Client: My target is an N-acetyltransferase from Shewanella: MNRFPTLSSERLVLNETTADDAQAVFELFSDKRVTEYYDLDVFDSIGQALDLIEGDSRKALDNQMLRWAVREKSSEDYIGSYIGGCGINRFEPDRHVAVIGYEFSRAFWGKGYATEAITSVIEFAFSSSCPSTVNRIEAYTMMGNLASESLLLKLGFKAEGILREHSFWKGRYHDLTLFSLLKKDHIAQQ

The starting design is a 93-residue minibinder: MITLEQLRELTRRQLLLLFAGWMGRLFRIMAEYRAFKRRSRGDSERRRRRVRRRFQEKFRESHELLRMLALEIGSEELLEEVLKVDEDEVFRE

Backbone model:
């Protein structure tokens, strides 16, 4: 029996990423435009995608991570098209925190899919179905990623500040912006 | 679609992981089609046939890849497992 939770929204199904997604994951992370603000090397083989999927699955079994494949629903064959990934990159249980991340194919930007998917993840994280108690959701963005910053603000996150030279990637340091969303503020916005 | 060149760059372990994933996908296609048949009894025959064909296309793509994987792995057992799944029986009216 699959223990990985399935989430659903108007247009999307979010469920476990499995090895049959490897080609789609490879295509997503082989695109430099998708990975521009991400600290992962651009993929050059499908084996890298398989390794990522296996590693993520192992971390999910240990309640360290819950990352969903995001699929666009089809009304005719019920097998959705993979359009990206999103979810909880890690839990910090002593702080009642979940740190989220997401990446979507550029073809699906500007259509509200990322907003819809991440909303589902937020509701799961604050729900009793989540395997960890979560009071606060955090997201980190690299400076200059205006699309991600705009998305987080639209979802009700608050920008808390700039973390100077918080990451090191491709031979240089990068500033990150920390965003957060509290459970009580999310509920008040409902 | 995954190419033969992509498969040949994979380790045996990676090929086995991919095979297991695509077998799971094949069984999900079959299960979703059975659910569609039950759910669509009130639909027009034209719509039912159109959707059936879309499921058949997905089945064939998955089945072909699984055959390629079994051959690249070199396992008669896995190939037999794939060949036991008969399209005509899955999509019988």
């Amino acid at each position: 029996m699959n223990r990985f939770p399935t989430l659903s929204s108007e247009r999307l199904v979010l469920n476990e990423t499995t090895a049959d997604d490897a080609q789609a994951v490879f295509e997503l992370f082989s695109d430099k435009r998708v990975t521009e603000y991400y600290d992962l090397d651009v993929f050059d083989s499908i084996g890298q995608a398989l390794d990522l999927i296996e590693g993520d699955s192992r971390k999910a079994l240990d309640n360290q991570m819950l990352r969903w494949a995001v699929r666009e629903k089809s009304s005719e064959d019920y097998i959705g098209s993979y359009i990206g990934g999103c979810g909880i990159n890690r839990f910090e249980p002593d702080r009642h925190v979940a740190v989220i991340g997401y990446e979507f194919s550029r073809a699906f930007w500007g259509k509200g899919y990322a907003t819809e998917a991440i909303t589902s993840v937020i509701e799961f994280a604050f729900s009793s179905s989540c395997p960890s108690t979560v009071n606060r959701i955090e997201a980190y963005t690299m400076m200059g990623n205006l699309a991600s910053e705009s998305l987080l603000l639209k979802l009700g996150f608050k920008a808390e500040g700039i973390l100077r030279e918080h990451s090191f990637w491709k031979g240089r340091y990068h500033d990150l912006t920390l965003f957060s969303l509290l459970k009580k503020d999310h509920i008040a916005q409902q | 679609m995954i190419t033969l060149e992509q498969l040949r760059e994979l380790t045996r372990r990676q090929l086995l992981l991919l095979f297991a994933g695509w077998m799971g996908r094949l069984f999900r296609i079959m299960a979703e089609y059975r659910a569609f048949k039950r759910r669509s009894r009130g639909d027009s025959e034209r719509r039912r046939r159109r959707v059936r064909r879309r499921f058949q296309e997905k089945f064939r793509e998955s089945h072909e890849l699984l055959r390629m994987l079994a051959l690249e792995i070199g396992s008669e057992e896995l190939l037999e497992e794939v060949l036991k799944v008969d399209e005509d029986e899955v999509f019988r009216e």

How does it sit?

Consultant: All structures and binding outcomes here come from computation, not measurement. The binder's first helix and nearby loops meet target Q23, I46 and L50. Its second helix reaches target D20, D51, E54, Y78 and I79, and its third lies along the target's E76–Y78 loop. This design is our first reference, and each step mutates the best design so far.

Client: The first step is R54Y/F55Y. Binder R54 forms a salt bridge with target E76, and F55 rests against target Y78.

Consultant: Predicted binding is essentially unchanged, so the reference stays. Both tyrosines touch target Y78, and Y54 hydrogen-bonds to target D77, perhaps offsetting the salt bridges lost along this loop.

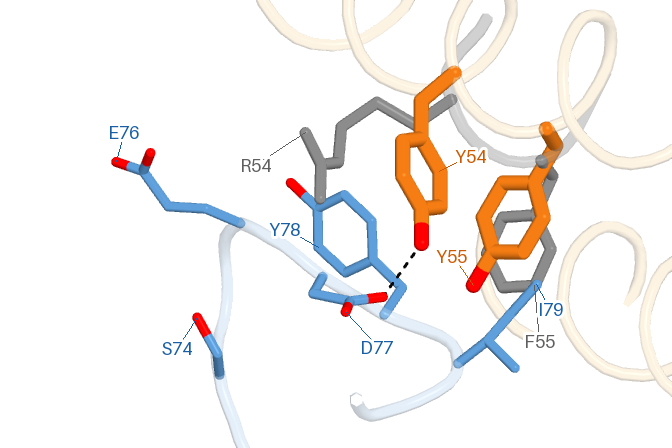
R54Y/F55Y near target E76, D77, Y78 and I79, with old side chains gray, new ones orange and target residues blue. Only one of the repeated predictions is pictured each time, with dashes for its possible hydrogen bonds; only those that persist from model to model count as bonds in the text.

Client: What about I2D/I29L? I2 touches target Q23 and I46, and I29 touches target I79.

Consultant: Predicted affinity is far lower, and no reliable pose emerges. Putting a charge beside the hydrophobic target I46 may be costly, but I29L could also contribute.

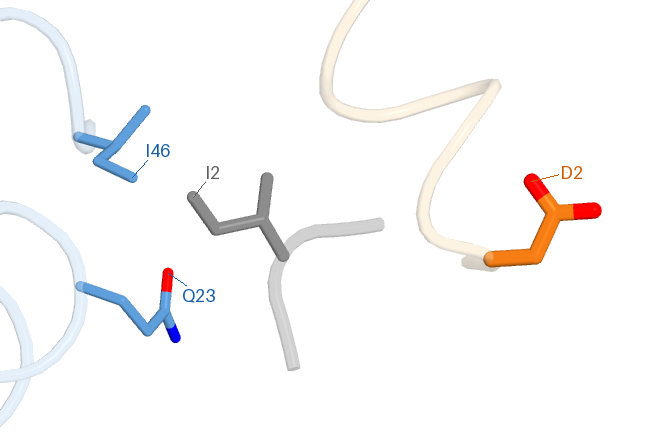
I2D laid onto the earlier design's pose, beside target Q23 and I46.

Client: And R28K/R39E? R28 pairs with target D20, while R39 has no lasting contact.

Consultant: Predicted binding stays about level. K28 only grazes target I79, and E39 makes no stable contact. The salt bridge from position 28 seems dispensable here.

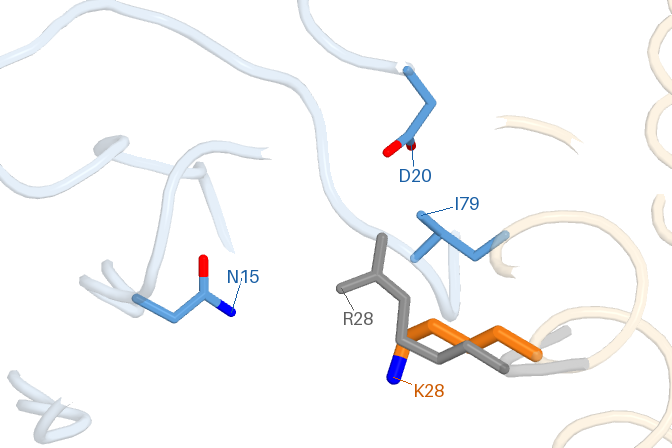
R28K near target N15, D20 and I79.

Client: Next is Q6L/F55D. Q6 hydrogen-bonds to target Q23, and F55 lies against target Y78.

Consultant: This variant is predicted to bind more weakly. L6 contacts target I46, and D55 hydrogen-bonds to target Y78. Losing the Q23 bond could matter, as could replacing a ring with a negative charge beside an acidic loop.

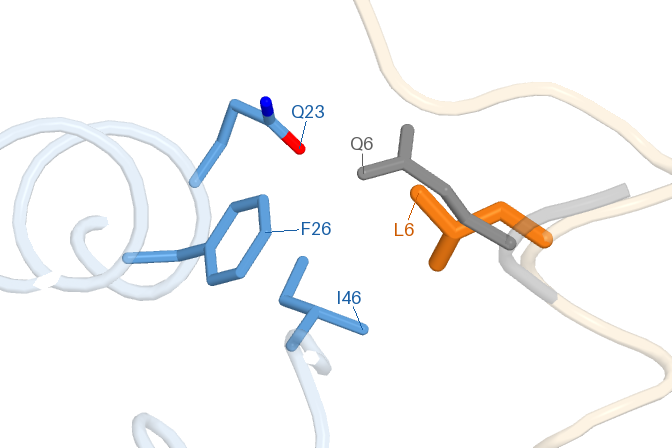
Q6L near target Q23, F26 and I46.

Client: How about L17Y/E72Q? L17 only brushes target A19 and E54, and E72 has no persistent contact.

Consultant: Predicted affinity is higher, and this becomes the reference. Y17 spreads over target A19, L50, I53 and E54 and hydrogen-bonds to the E54 backbone. Q72 stays off the interface, so the larger ring with its hydroxyl is the likelier cause, though it is not tested alone.

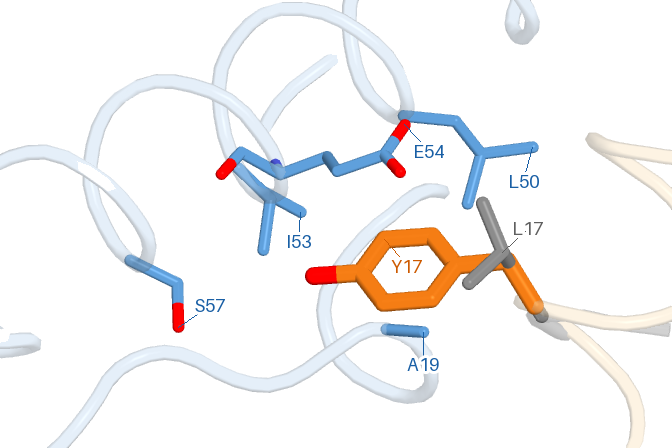
L17Y among target A19, L50, I53, E54 and S57.

Client: Then Q6E/L10G? Q6 bonds to target Q23, and L10 covers target I46 and L50.

Consultant: The pair is computed to be strongly unfavorable, with no dependable pose. Glycine removes a hydrophobic side chain and may loosen the backbone, while glutamate adds charge near an already acidic surface. Either could be responsible.

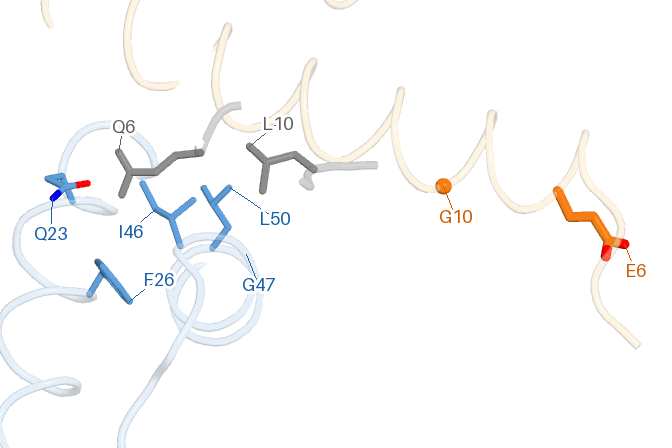
L10G/Q6E laid onto the earlier design's pose, near target Q23, F26, I46, G47 and L50.

Client: What of L18M/F55N? L18 now touches target L50, and F55 meets target Y78.

Consultant: Predicted binding is reduced. M18 keeps the L50 contact, and N55 touches target Y78 while hydrogen-bonding to the target's E76 backbone. As with aspartate, a small polar group may be a poor substitute for the ring at 55.

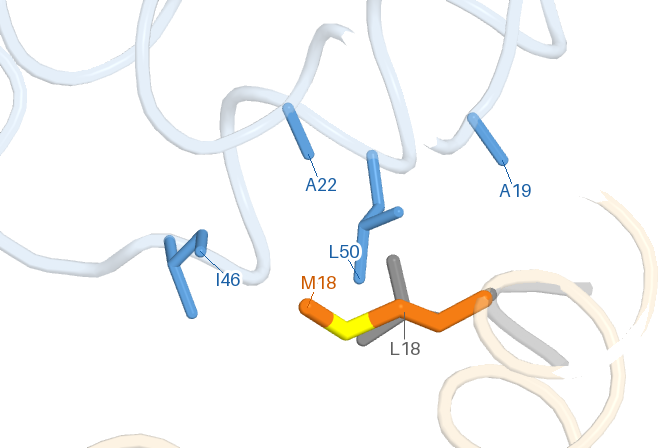
L18M near target A19, A22, I46 and L50.

Client: Now E32A/F55Y. E32 skims target Y78, and F55 sits against it.

Consultant: There is little change in predicted affinity, so the L17Y/E72Q reference stands. A32 contacts target Y78, while Y55 scarcely reaches it. Tyrosine again appears tolerated at 55.

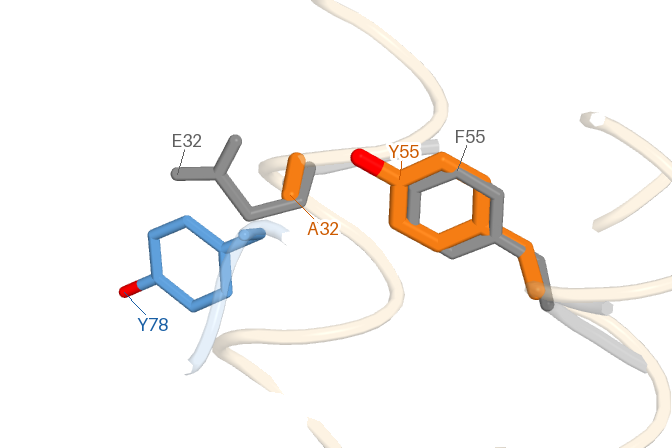
F55Y/E32A beside target Y78.

Client: And E64Q/D88E? Neither binder residue has a regular target contact.

Consultant: The pair is computed to be neutral. The replacements also stay clear of the target, which probably explains it.

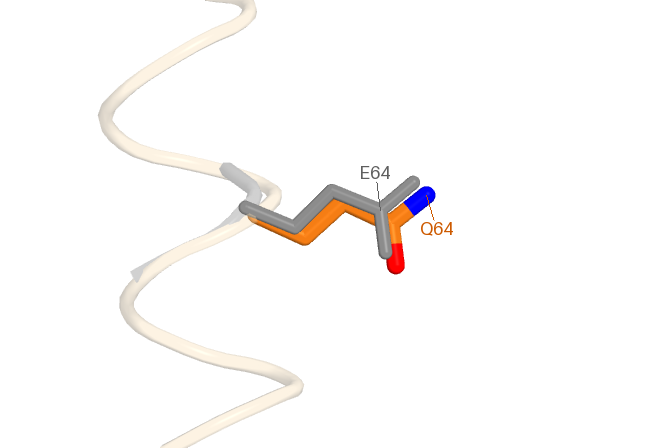
E64Q, with no target residue close enough to draw.

Client: What happens with R25F/K58F? R25 forms a salt bridge with target D20, and K58 with target D77.

Consultant: The design is predicted to bind much more weakly. Each phenylalanine touches the same aspartate as before, plus target I79, but both salt bridges vanish, along with R28's. Hydrophobic contact apparently cannot replace charge pairing beside these carboxylates.

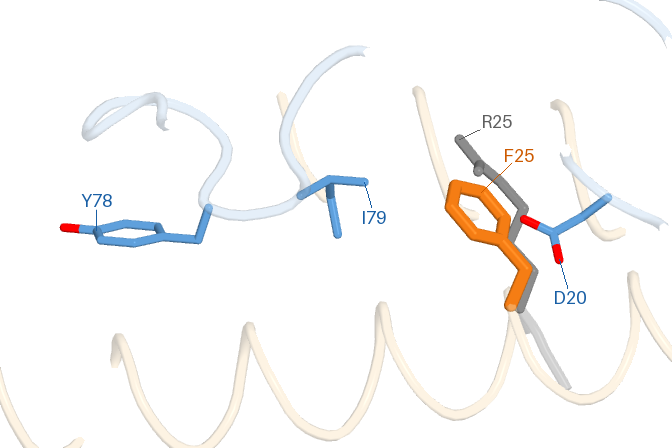
R25F near target D20, Y78 and I79.

Client: Next, E9Q/E32D. E9 lightly touches target S45, and E32 lightly touches target Y78.

Consultant: Predicted binding holds about steady. Q9 remains marginal, and D32 settles against target Y78. These conservative swaps probably alter too little to matter.

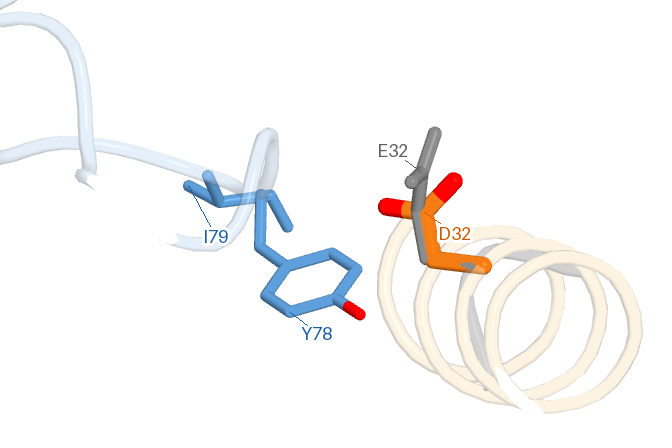
E32D near target Y78 and I79.

Client: How does W22R/I29M fare? W22 lies against target D20, and I29 now just grazes target I79.

Consultant: Predicted affinity drops sharply. R22 gains a salt bridge to target D20, but R28 loses its own, and M29 makes no lasting contact. Another arginine may crowd the charges already there, and the ring may be missed.

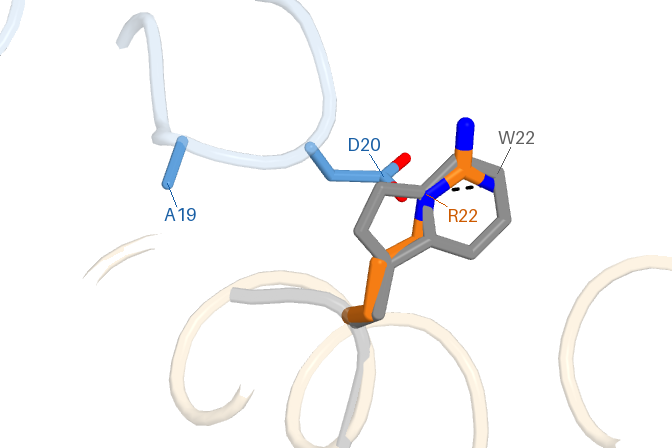
W22R beside target A19 and D20.

Client: Consider E32I/L69I. E32 has slight contact with target Y78, and L69 has nothing consistent.

Consultant: This is computed to be favorable and becomes the reference. I32 rests against target Y78, binder K58 gains contact with target I79, and I69 stays away. Alanine and aspartate at 32 reach Y78 without a predicted gain, so a larger hydrophobic group may be what helps, though L69I could contribute.

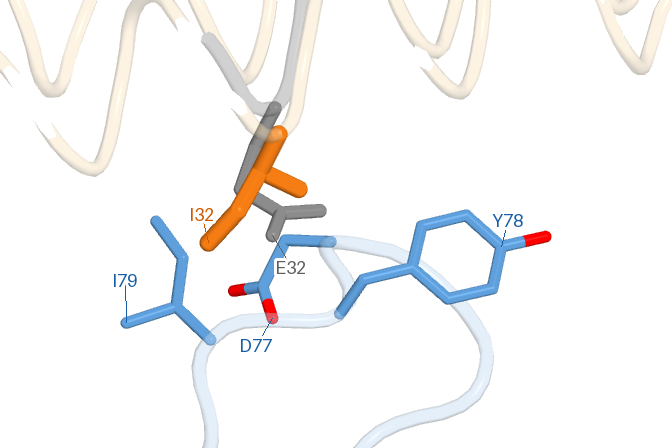
E32I near target D77, Y78 and I79.

Client: And W22F/L65Q? W22 touches target D20, while L65 lacks a stable contact.

Consultant: The variant is predicted to bind more tightly and takes over as the reference. F22 still touches target D20, and Q65 remains off the interface. Binder V51 regains target E76, while Y17 loses target I53. These contacts do not clearly explain the gain.

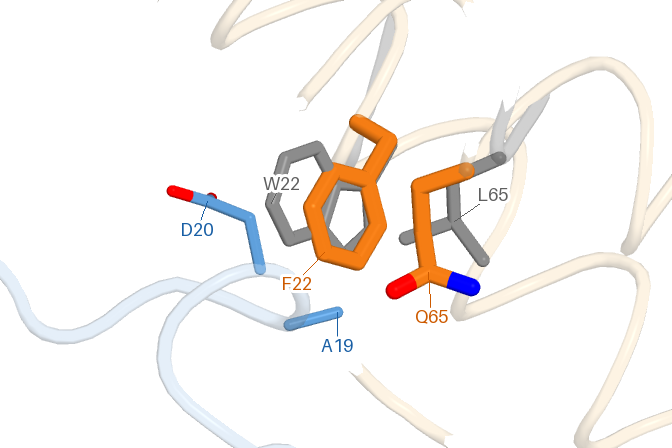
W22F/L65Q, with target A19 and D20.

Client: What about I2L/Q6T? Both old residues touch target I46, and Q6 bonds to target Q23.

Consultant: Predicted affinity is lower. Both replacements still reach target I46, and L2 adds target Q23, but the hydrogen bond disappears. Threonine may be too short to make it.

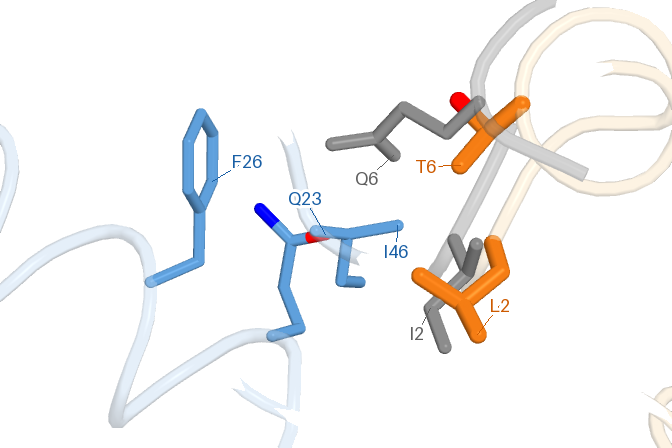
I2L/Q6T near target Q23, F26 and I46.

Client: Then F22R/F36L? F22 contacts target D20, and F36 contacts target Y78.

Consultant: Predicted binding is greatly reduced. L36 keeps the Y78 contact, but binder R47 loses its hydrogen bond there. R22 again pairs with target D20 as R28 lets go. Losing R28's bridge is tolerated in R28K/R39E, so the missing rings or crowded charges seem likelier causes.

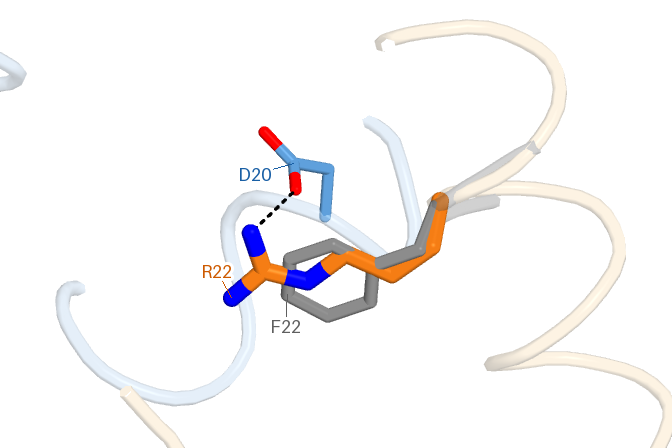
F22R beside target D20.

Client: Which design comes out best?

Consultant: The one carrying L17Y/W22F/E32I/L65Q/L69I/E72Q. It has a confidently modelled interface and is predicted to bind far more tightly than the start: MITLEQLRELTRRQLLYLFAGFMGRLFRIMAIYRAFKRRSRGDSERRRRRVRRRFQEKFRESHEQLRMIALQIGSEELLEEVLKVDEDEVFRE

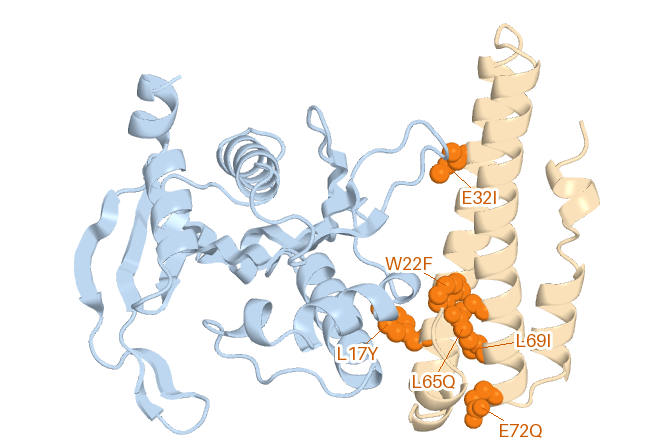
The whole final complex, with the target pale blue, the binder pale orange and side chains that differ from the start as orange spheres.

Client: So what does this target want?

Consultant: The predictions favor hydrophobic cover with well-placed polar partners. Binder I2, L10 and L18 cover the target's I46/L50 patch, Q6 bonds to target Q23, and tyrosine at 17 spans target A19, L50 and E54. Binder R13 and Q14 meet target E54 and D51.

Target D20 appears to suit an aromatic ring at binder 22, alongside R25 and R28. Around target Y78 and I79, the favored binder has isoleucines at 29 and 32, rings at 36 and 55, and lysine at 58, with R50 pairing with target E76.

The predictions disfavor arginine at 22, small polar residues at 55, replacing Q6, stripping hydrophobic side chains from 2 or 10, and trading the positive charges at 25 and 58 for rings. Every step changes two residues, so these single-position preferences remain inferences.